# Side-chain changes in a nanobody directed at a putative helix-turn-helix protein

The binder covered a surface made of a helical face, a neighbouring loop and the strand running into the target's C-terminus. The target was a putative helix-turn-helix (HTH) protein from Microcoleaceae, and the binder was a 122-residue nanobody. All structures and effects on binding described here came from computation rather than experiment.

Target sequence: MIEEENNQEVRRTTLSRQLREKAGLTREQLAAIIGDIAVSTLARWENNGVEPSMTRQQWHNFCRAVGVNFEDLPMVLSEKVLVA

Starting nanobody: QVQLQESGGGSVQAGGSLTLSCAASGYTFRLYSVGWFRQAPGKENEGVAAISTFFGIPTYADSVKGRFTISRDNAKDTVYLRMNSLKPEDTAIYYCASLALDRSTGRESVYWGQGTQVTVSS

In silico complex, binder last:
């Protein structure tokens, strides 16, 4: 992951990673639940700022796994947030 | 410009409690993600706690888990750090920081407060 110079002082993560970790799932577990998706694809969402793109069925599976309604998701899941 | 103002610092005895506040001013944006950081003399800046805006998911440094609680009051655009069971090693200048999108440049930027001193005596 490439960070801008003014951002080197703080740790950050993506909202997508935060949702997975809050659900207590590994990338392998979440990929299996979503179905027909590579673990490396989840890694790109979480680490490389790639916005998730999935089929309707995959979104349904994702939302159930992480415990959110689709309409309650933020507009951008690749958005960064601070972590301790 | 975003301006963050910490308050609530001070001196307490070990085992005591303090609550820090971080409020945004001079700008009509929502705090999206706010973190508390601290720097003790001779040490590097250390992340203490952070909270996301969308889901309110907190994270904590291992050294403060179970003792510190971060929370957010969206109506006041204020983030709090409740510090319990304070130890002398918690002595530091505490800073709040916010990650925000700078609409004029399209870049994510970190905005820092001025810091508030917390001193914990034996």
């Amino acid at each position: 992951m490439i960070e801008e110079e003014n951002n080197q002082e703080v740790r950050r993560t993506t909202l997508s990673r935060q949702l997975r970790e809050k659900a207590g799932l590994t990338r392998e577990q979440l990929a299996a639940i979503i179905g027909d998706i590579a673990v490396s694809t989840l890694a790109r969402w979480e680490n490389n700022g790639v916005e998730p793109s999935m089929t309707r069925q995959q979104w349904h599976n994702f939302c159930r796994a992480v415990g959110v309604n689709f309409e309650d998701l933020p507009m951008v899941l690749s958005e960064k947030v601070l972590v301790a | 410009q975003v301006q963050l103002q910490e308050s609530g610092g001070g001196s307490v005895q070990a085992g005591g409690s303090l609550t820090l506040s971080c409020a945004a001013s001079g700008y009509t944006f929502r705090l999206y993600s706010v973190g508390w950081f601290r720097q003790a003399p001779g040490k590097e800046n250390e992340g203490v706690a952070a909270i996301s805006t969308f889901f309110g998911i907190p994270t904590y440094a291992d050294s403060v888990k179970g003792r510190f609680t971060i929370s957010r009051d969206n109506a006041k655009d204020t983030v709090y750090l409740r510090m319990n069971s304070l130890k002398p090693e918690d002595t530091a200048i505490y800073y709040c920081a916010s990650l925000a999108l700078d609409r004029s440049t399209g870049r994510e930027s970190v905005y820092w407060g001025q810091g508030t001193q917390v001193t914990v005596s034996s």

Residues were numbered sequentially along each chain, without an antibody numbering scheme. Initially, the binder's second complementarity-determining region (CDR2) placed Phe54, Phe55 and Ile57 against a patch including target Leu15, Gln18, Leu19, Lys22 and Pro74. Binder Ser33 in CDR1 and Leu99 in CDR3 met the target strand from Lys80 to Leu82, while framework Phe37 and Trp112 covered target Val10. Each step changed the binder and was compared with the parent, the best design up to that point.

## Step 1: Pro33, Ala52 and Arg98

Proline in place of Ser33, alanine in place of Ser52 and arginine in place of Ser98 were predicted to be harmful. No reliable complex emerged. Ser33 had hydrogen-bonded to the backbone of target Leu82, and Ser52 to target Gln18. Losing both hydroxyls may have mattered, as may the bulk of arginine.

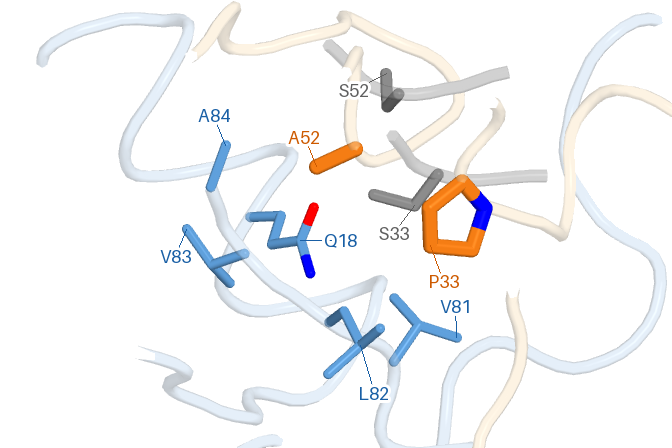
Ala52 and Pro33 near target Gln18, Val81 and Leu82, with old side chains gray, new ones orange and target residues blue. Dashes in these pictures mark polar contacts in a single prediction; only those that persist from model to model count as bonds in the text.

## Step 2: Leu32 and Tyr57

Leucine in place of Tyr32, with tyrosine in place of Ile57, was predicted to be helpful, and this design became the parent. Leu32 rested against target Glu79, which tyrosine had only grazed. Tyr57 kept the contacts with target Gln18 and Lys22, whose long side chains plausibly suited a broad ring.

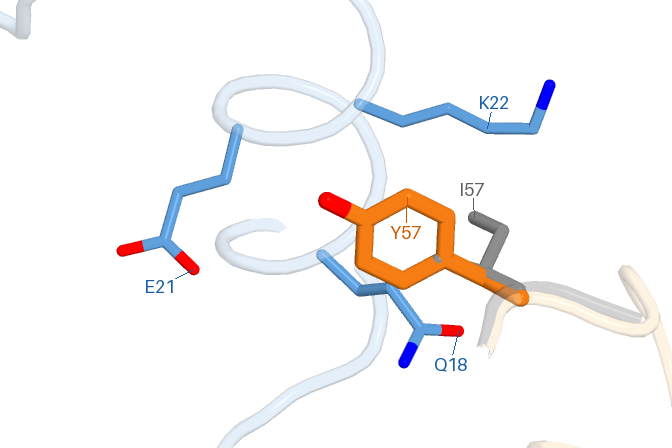
Tyrosine in place of Ile57, beside target Gln18, Glu21 and Lys22.

## Step 3: Asn98 and Val99

Asparagine in place of Ser98 and valine in place of Leu99 were predicted to be very harmful. The binder could not be placed with confidence. Ser98 had hardly reached the target, but Leu99 had spanned target Arg12 and Lys80 to Leu82, a surface that the shorter valine may have covered poorly.

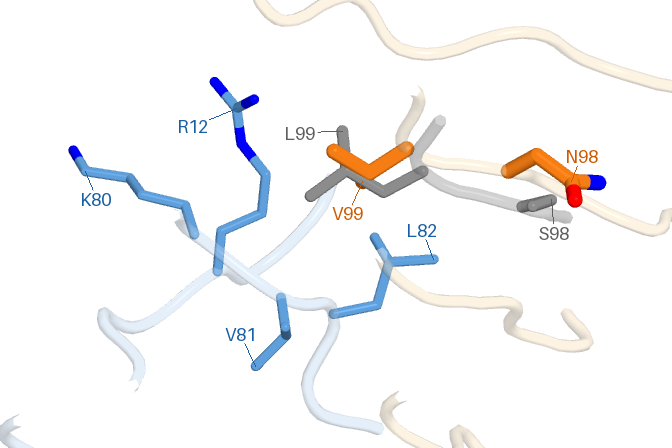
Val99 and Asn98, with target Arg12, Lys80, Val81 and Leu82.

## Step 4: Leu55 and Gln99

Leucine in place of Phe55, together with glutamine in place of Leu99, was predicted to be very helpful and gave the next parent. Leu55 stayed on target Leu15 and Leu19, exchanged Pro74 for Gln18, and hydrogen-bonded through its backbone to Lys22. Gln99 gave up some packing but bonded to the backbone of target Lys80 and Leu82. An amide can satisfy the polar edge of a strand as leucine cannot, which may explain part of the gain. Binder Glu108 also formed a salt bridge with target Arg12.

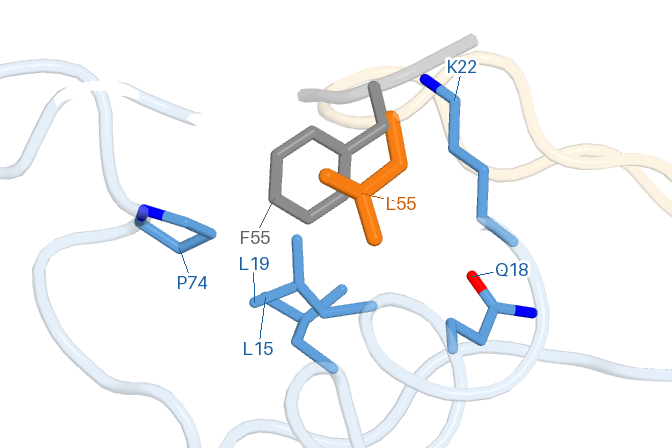
Leucine in place of Phe55, among target Leu15, Gln18, Leu19, Lys22 and Pro74.

## Step 5: Tyr54 and Asn55

Tyrosine in place of Phe54 and asparagine in place of Leu55 were predicted to be strongly harmful. Tyr54 kept target Pro74 but lost Leu73, Asn55 made no lasting contact, and binder Ser52 lost its bond to target Gln18. A polar amide was probably a poor partner for the target's leucines.

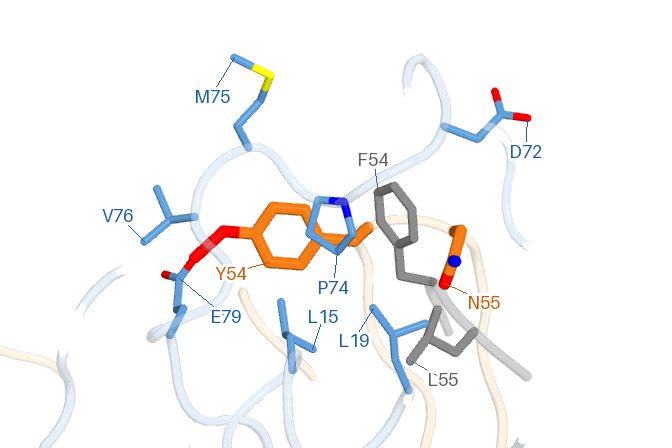
Tyr54 and Asn55, near target Leu15, Leu19 and Pro74.

## Step 6: Asn52 and Leu110

Asparagine in place of Ser52 and leucine in place of Val110 were predicted to be harmless, with no clear gain, so the parent stayed. Asn52 preserved the bond to target Gln18, and the longer Leu110 reached target Val10 and Leu82. As the binder shifted, Phe54 gained target Leu15, Glu79 and Val81 but lost Leu73, while Leu32 and Leu55 also shed contacts. These effects may have cancelled.

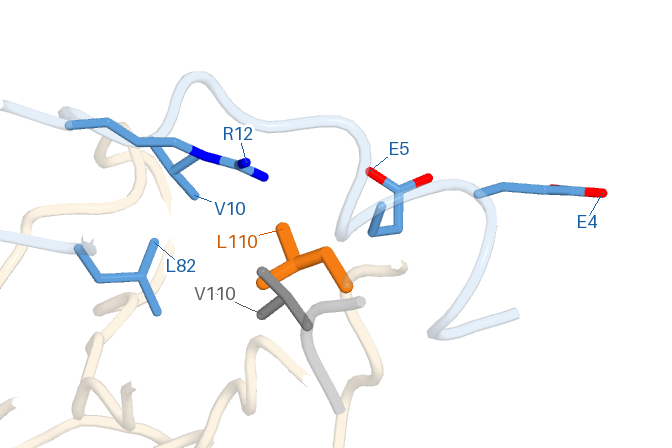
Leucine in place of Val110, with target Val10, Arg12 and Leu82.

## Step 7: Ile54, Ile57 and Leu99

Isoleucine in place of both Phe54 and Tyr57, with leucine in place of Gln99, was predicted to be harmful. The isoleucines lost target Leu73 and Glu21, respectively. Leu99 recovered its broad packing but could not make glutamine's hydrogen bonds, and binder Leu55 lost its bond to target Lys22. The added nonpolar contact apparently did not compensate.

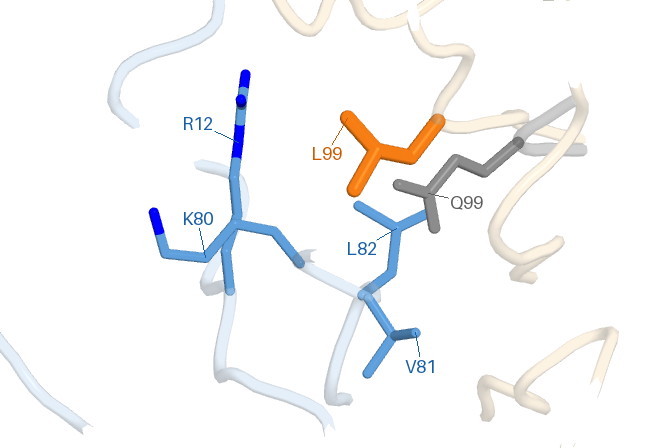
Leucine in place of Gln99, against target Arg12 and Lys80 to Leu82.

## Step 8: Lys109 and Trp111

Lysine in place of Ser109 and tryptophan in place of Tyr111 were predicted to be harmless but offered no advantage, and were not retained. Neither original CDR3 residue had touched the target consistently. Only Trp111 found a partner, target Glu3, suggesting that both positions were peripheral.

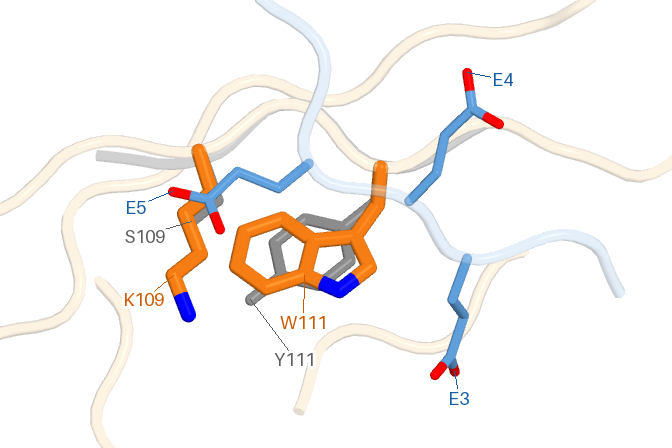
Trp111 and Lys109, with target Glu3, Glu4 and Glu5.

## Step 9: Phe55 and Arg57

Phenylalanine in place of Leu55 and arginine in place of Tyr57 were predicted to be severely harmful. The model gave no dependable binding arrangement. Both original residues had lain on the target helix, where arginine could have been repelled by Lys22, despite nearby Glu21, and phenylalanine may have fitted less well.

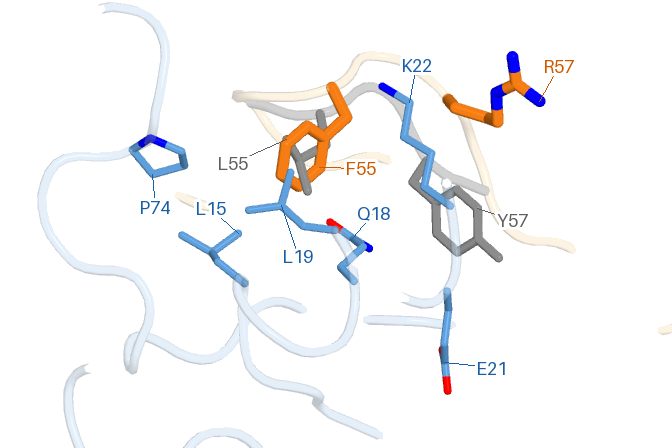
Phe55 and Arg57, with target Leu15, Leu19, Glu21 and Lys22.

## Step 10: Tyr29, Asn52 and Leu110

Tyrosine in place of Phe29, asparagine in place of Ser52 and leucine in place of Val110 were predicted to be helpful, and all were carried forward. As in step 6, Asn52 bonded to target Gln18, Leu110 reached target Val10 and Leu82, and binder Phe54 spread onto target Leu15, Glu79 and Val81. Only Tyr29 distinguished the two designs, yet neither residue at that CDR1 position held a target contact. The contacts therefore left the improvement unexplained.

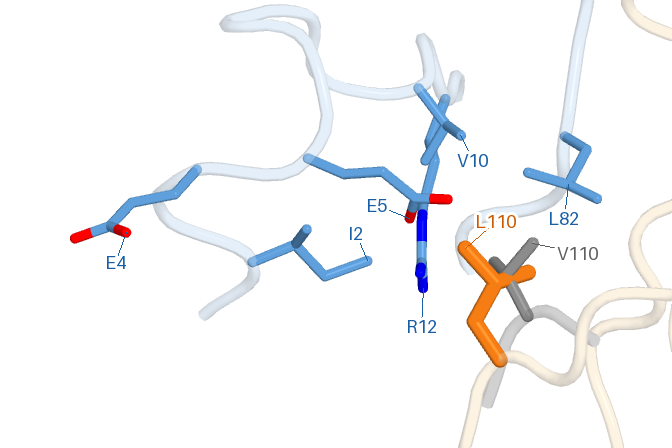
Leucine in place of Val110, near target Ile2, Val10, Arg12 and Leu82.

## Step 11: Val52 and Val110

Valine in place of both Asn52 and Leu110 was predicted to be very harmful. Val52 touched target Gln18 but could not hydrogen-bond to it, while Val110 kept target Leu82 and lost Val10. Binder Phe54 also left target Leu15 and Glu79. Since earlier parents had tolerated Val110, the missing hydrogen bond was a plausible contributor.

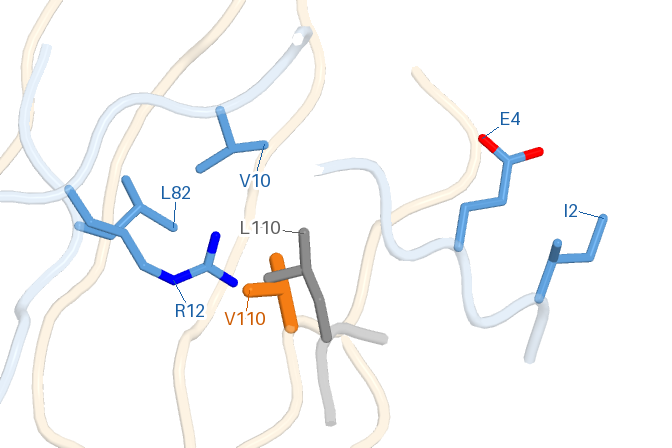
Valine in place of Leu110, with target Val10, Arg12 and Leu82.

## Step 12: Asp52, Tyr54 and Phe55

Aspartate in place of Asn52, tyrosine in place of Phe54 and phenylalanine in place of Leu55 were predicted to be harmful. Each kept its predecessor's partners, including the hydrogen bond to target Gln18, so the contacts did not explain the loss. Partial burial of the new charge or hydroxyl was one possible cost.

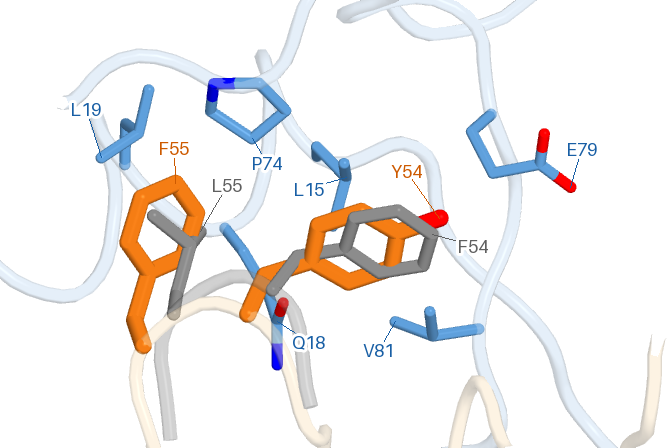
Tyr54 and Phe55, against target Leu15, Leu19, Pro74, Glu79 and Val81.

## Step 13: His57 and Val99

Histidine in place of Tyr57, with valine in place of Gln99, was predicted to be highly harmful. The smaller ring kept target Lys22 but lost Gln18 and Leu19. Val99 touched target Arg12 and Leu82 without bonding to the Lys80 backbone, and binder Leu55 left target Leu15 and Pro74. The hold on both helix and strand appeared to have loosened.

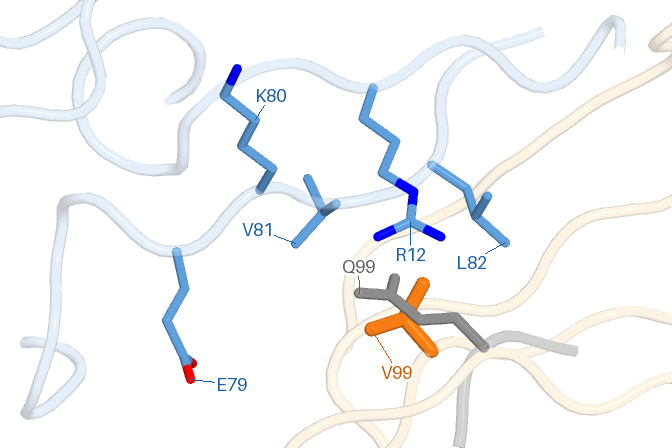
Valine in place of Gln99, beside target Arg12, Lys80 and Leu82.

## Step 14: Trp54, Phe55 and Met57

Tryptophan in place of Phe54, phenylalanine in place of Leu55 and methionine in place of Tyr57 were predicted to be harmful. Despite its size, Trp54 lost target Glu79 and Val81. Phe55 exchanged target Pro74 for Gln18 and Lys22, and Met57 exchanged Leu19 for Glu21. Larger neighbouring rings may have disturbed the fit of CDR2, even though binder Glu108 regained its salt bridge with target Arg12.

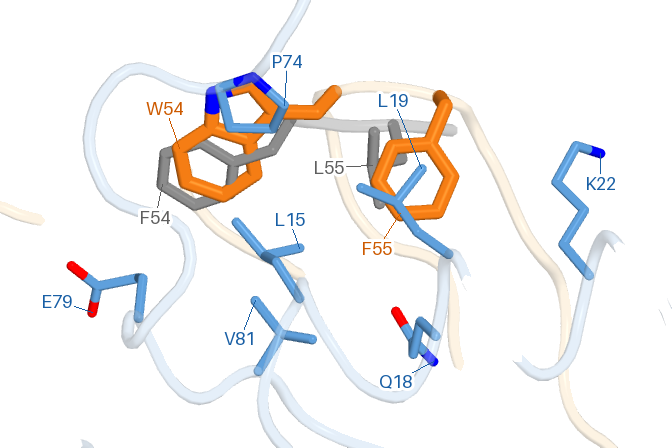
Phe55 and Trp54, with target Leu15, Gln18, Lys22, Pro74 and Val81.

## Step 15: Pro54 and Thr110

Proline in place of Phe54 and threonine in place of Leu110 were predicted to be harmful. Pro54 kept only target Leu15 and Pro74. Thr110 traded packing on target Val10 and Leu82 for a hydrogen bond to Arg12. Binder Arg30 paired with target Glu79, and binder Gln99 bonded to the target's Leu82 backbone, but these polar gains seemingly did not repay the lost packing.

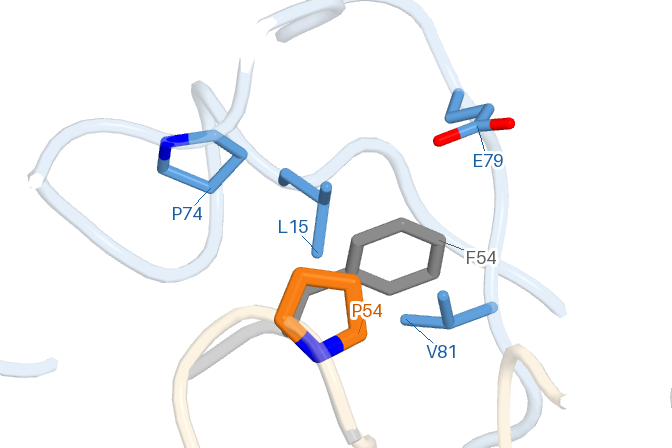
Proline in place of Phe54, with target Leu15, Pro74, Glu79 and Val81.

## Step 16: Ala57 and Pro99

Alanine in place of Tyr57 and proline in place of Gln99 were predicted to be severely harmful. No credible complex was obtained. The changes removed the ring covering the target helix and the amide bonded to target Lys80, and proline may also have distorted CDR3.

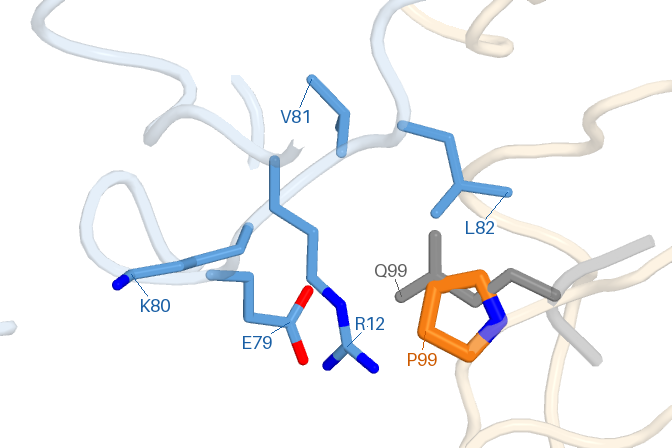
Proline in place of Gln99, with target Lys80, Val81 and Leu82.

## Step 17: Asn32 and Arg35

Asparagine in place of Leu32 and arginine in place of Gly35 were predicted to be very harmful. The binder's position became uncertain. Both original residues had only brushed the target, so lost contacts explained little. Gly35 lay close to target Leu82, perhaps leaving no room for arginine.

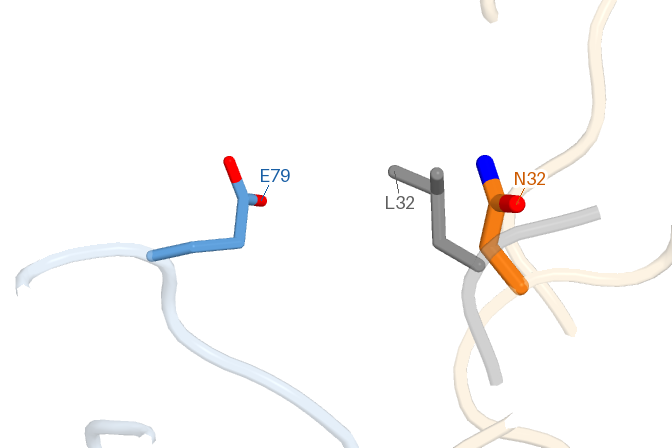
Asparagine in place of Leu32, overlaid on the parent's pose near target Glu79.

## Step 18: Asn33, Phe108 and Trp110

Asparagine in place of Ser33, phenylalanine in place of Glu108 and tryptophan in place of Leu110 were predicted to be strongly harmful. Again, no trustworthy arrangement was found. Removing Glu108 eliminated a like charge near target Glu79, but larger residues at 33 and 110 may have crowded target Leu82 and disrupted the bond Ser33 had made to its backbone.

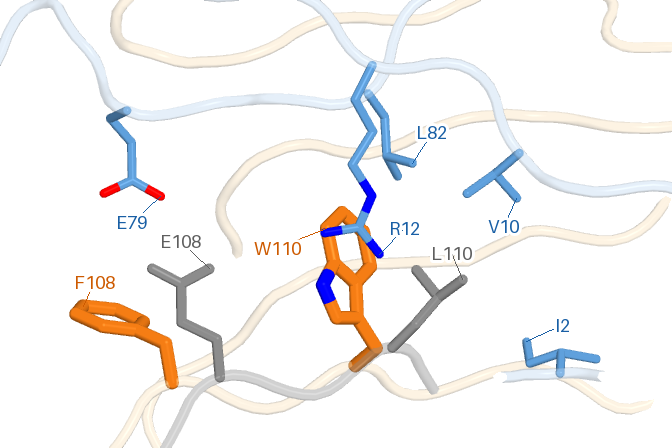
Trp110 and Phe108, overlaid on the parent's pose near target Val10, Glu79 and Leu82.

## Step 19: Phe55 and Val99

Phenylalanine in place of Leu55 and valine in place of Gln99 were predicted to be very harmful. Phe55 lost target Leu15, Val99 lacked the bond to the target's Lys80 backbone, and binder Leu110 left target Leu82. Both substitutions had appeared in earlier unfavourable designs, but never alone, so their shares remained unresolved.

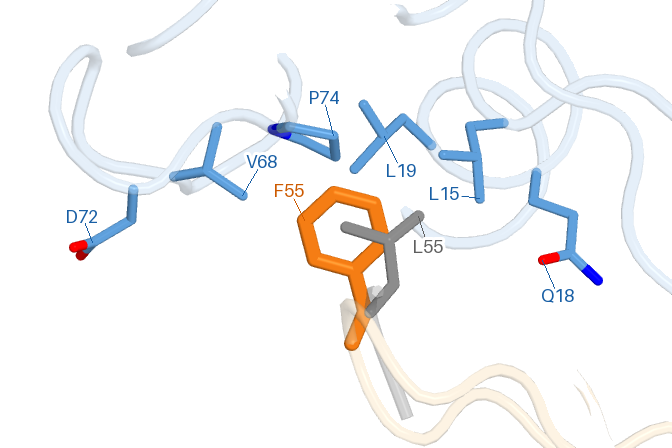
Phenylalanine in place of Leu55, near target Leu15, Leu19 and Pro74.

## What the predictions favoured

The best design came from step 10 and combined the changes of steps 2, 4 and 10. Its interface was modelled with confidence, and it was predicted to bind far better than the starting nanobody.

Final nanobody: QVQLQESGGGSVQAGGSLTLSCAASGYTYRLLSVGWFRQAPGKENEGVAAINTFLGYPTYADSVKGRFTISRDNAKDTVYLRMNSLKPEDTAIYYCASQALDRSTGRESLYWGQGTQVTVSS

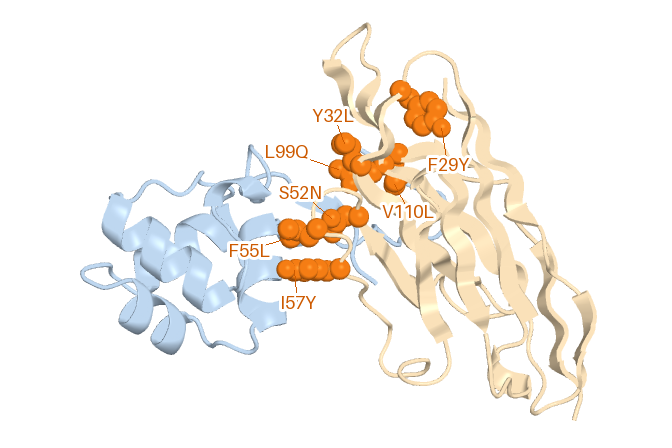
The final complex, with the target pale blue, the binder pale orange and side chains differing from the start as orange spheres.

Because changes came in groups, preferences at individual positions remained inferences. On the target's helix and adjacent loop, the predictions favoured nonpolar cover of matching shape: binder Phe54 between target Leu15, Pro74 and Val81, Leu55 against target Leu15 and Leu19, and Tyr57 across target Gln18 and Lys22. Binder position 52 suited a small, neutral hydrogen-bonding partner for target Gln18.

Along the target's C-terminal stretch, they favoured polar side chains that met the backbone, with binder Ser33, Gln99 and Thr59 bonding to target Leu82, Lys80 and Ala84, respectively. Binder Leu110, Phe37 and Trp112 supplied nonpolar cover for target Val10.

The features to avoid, on these predictions, were valine or proline at binder position 99, a nonpolar residue at 52, asparagine or a return to phenylalanine at 55, smaller or positively charged residues at 57, replacement of Phe54, and added bulk at 33, 35 or 98 beside target Leu82.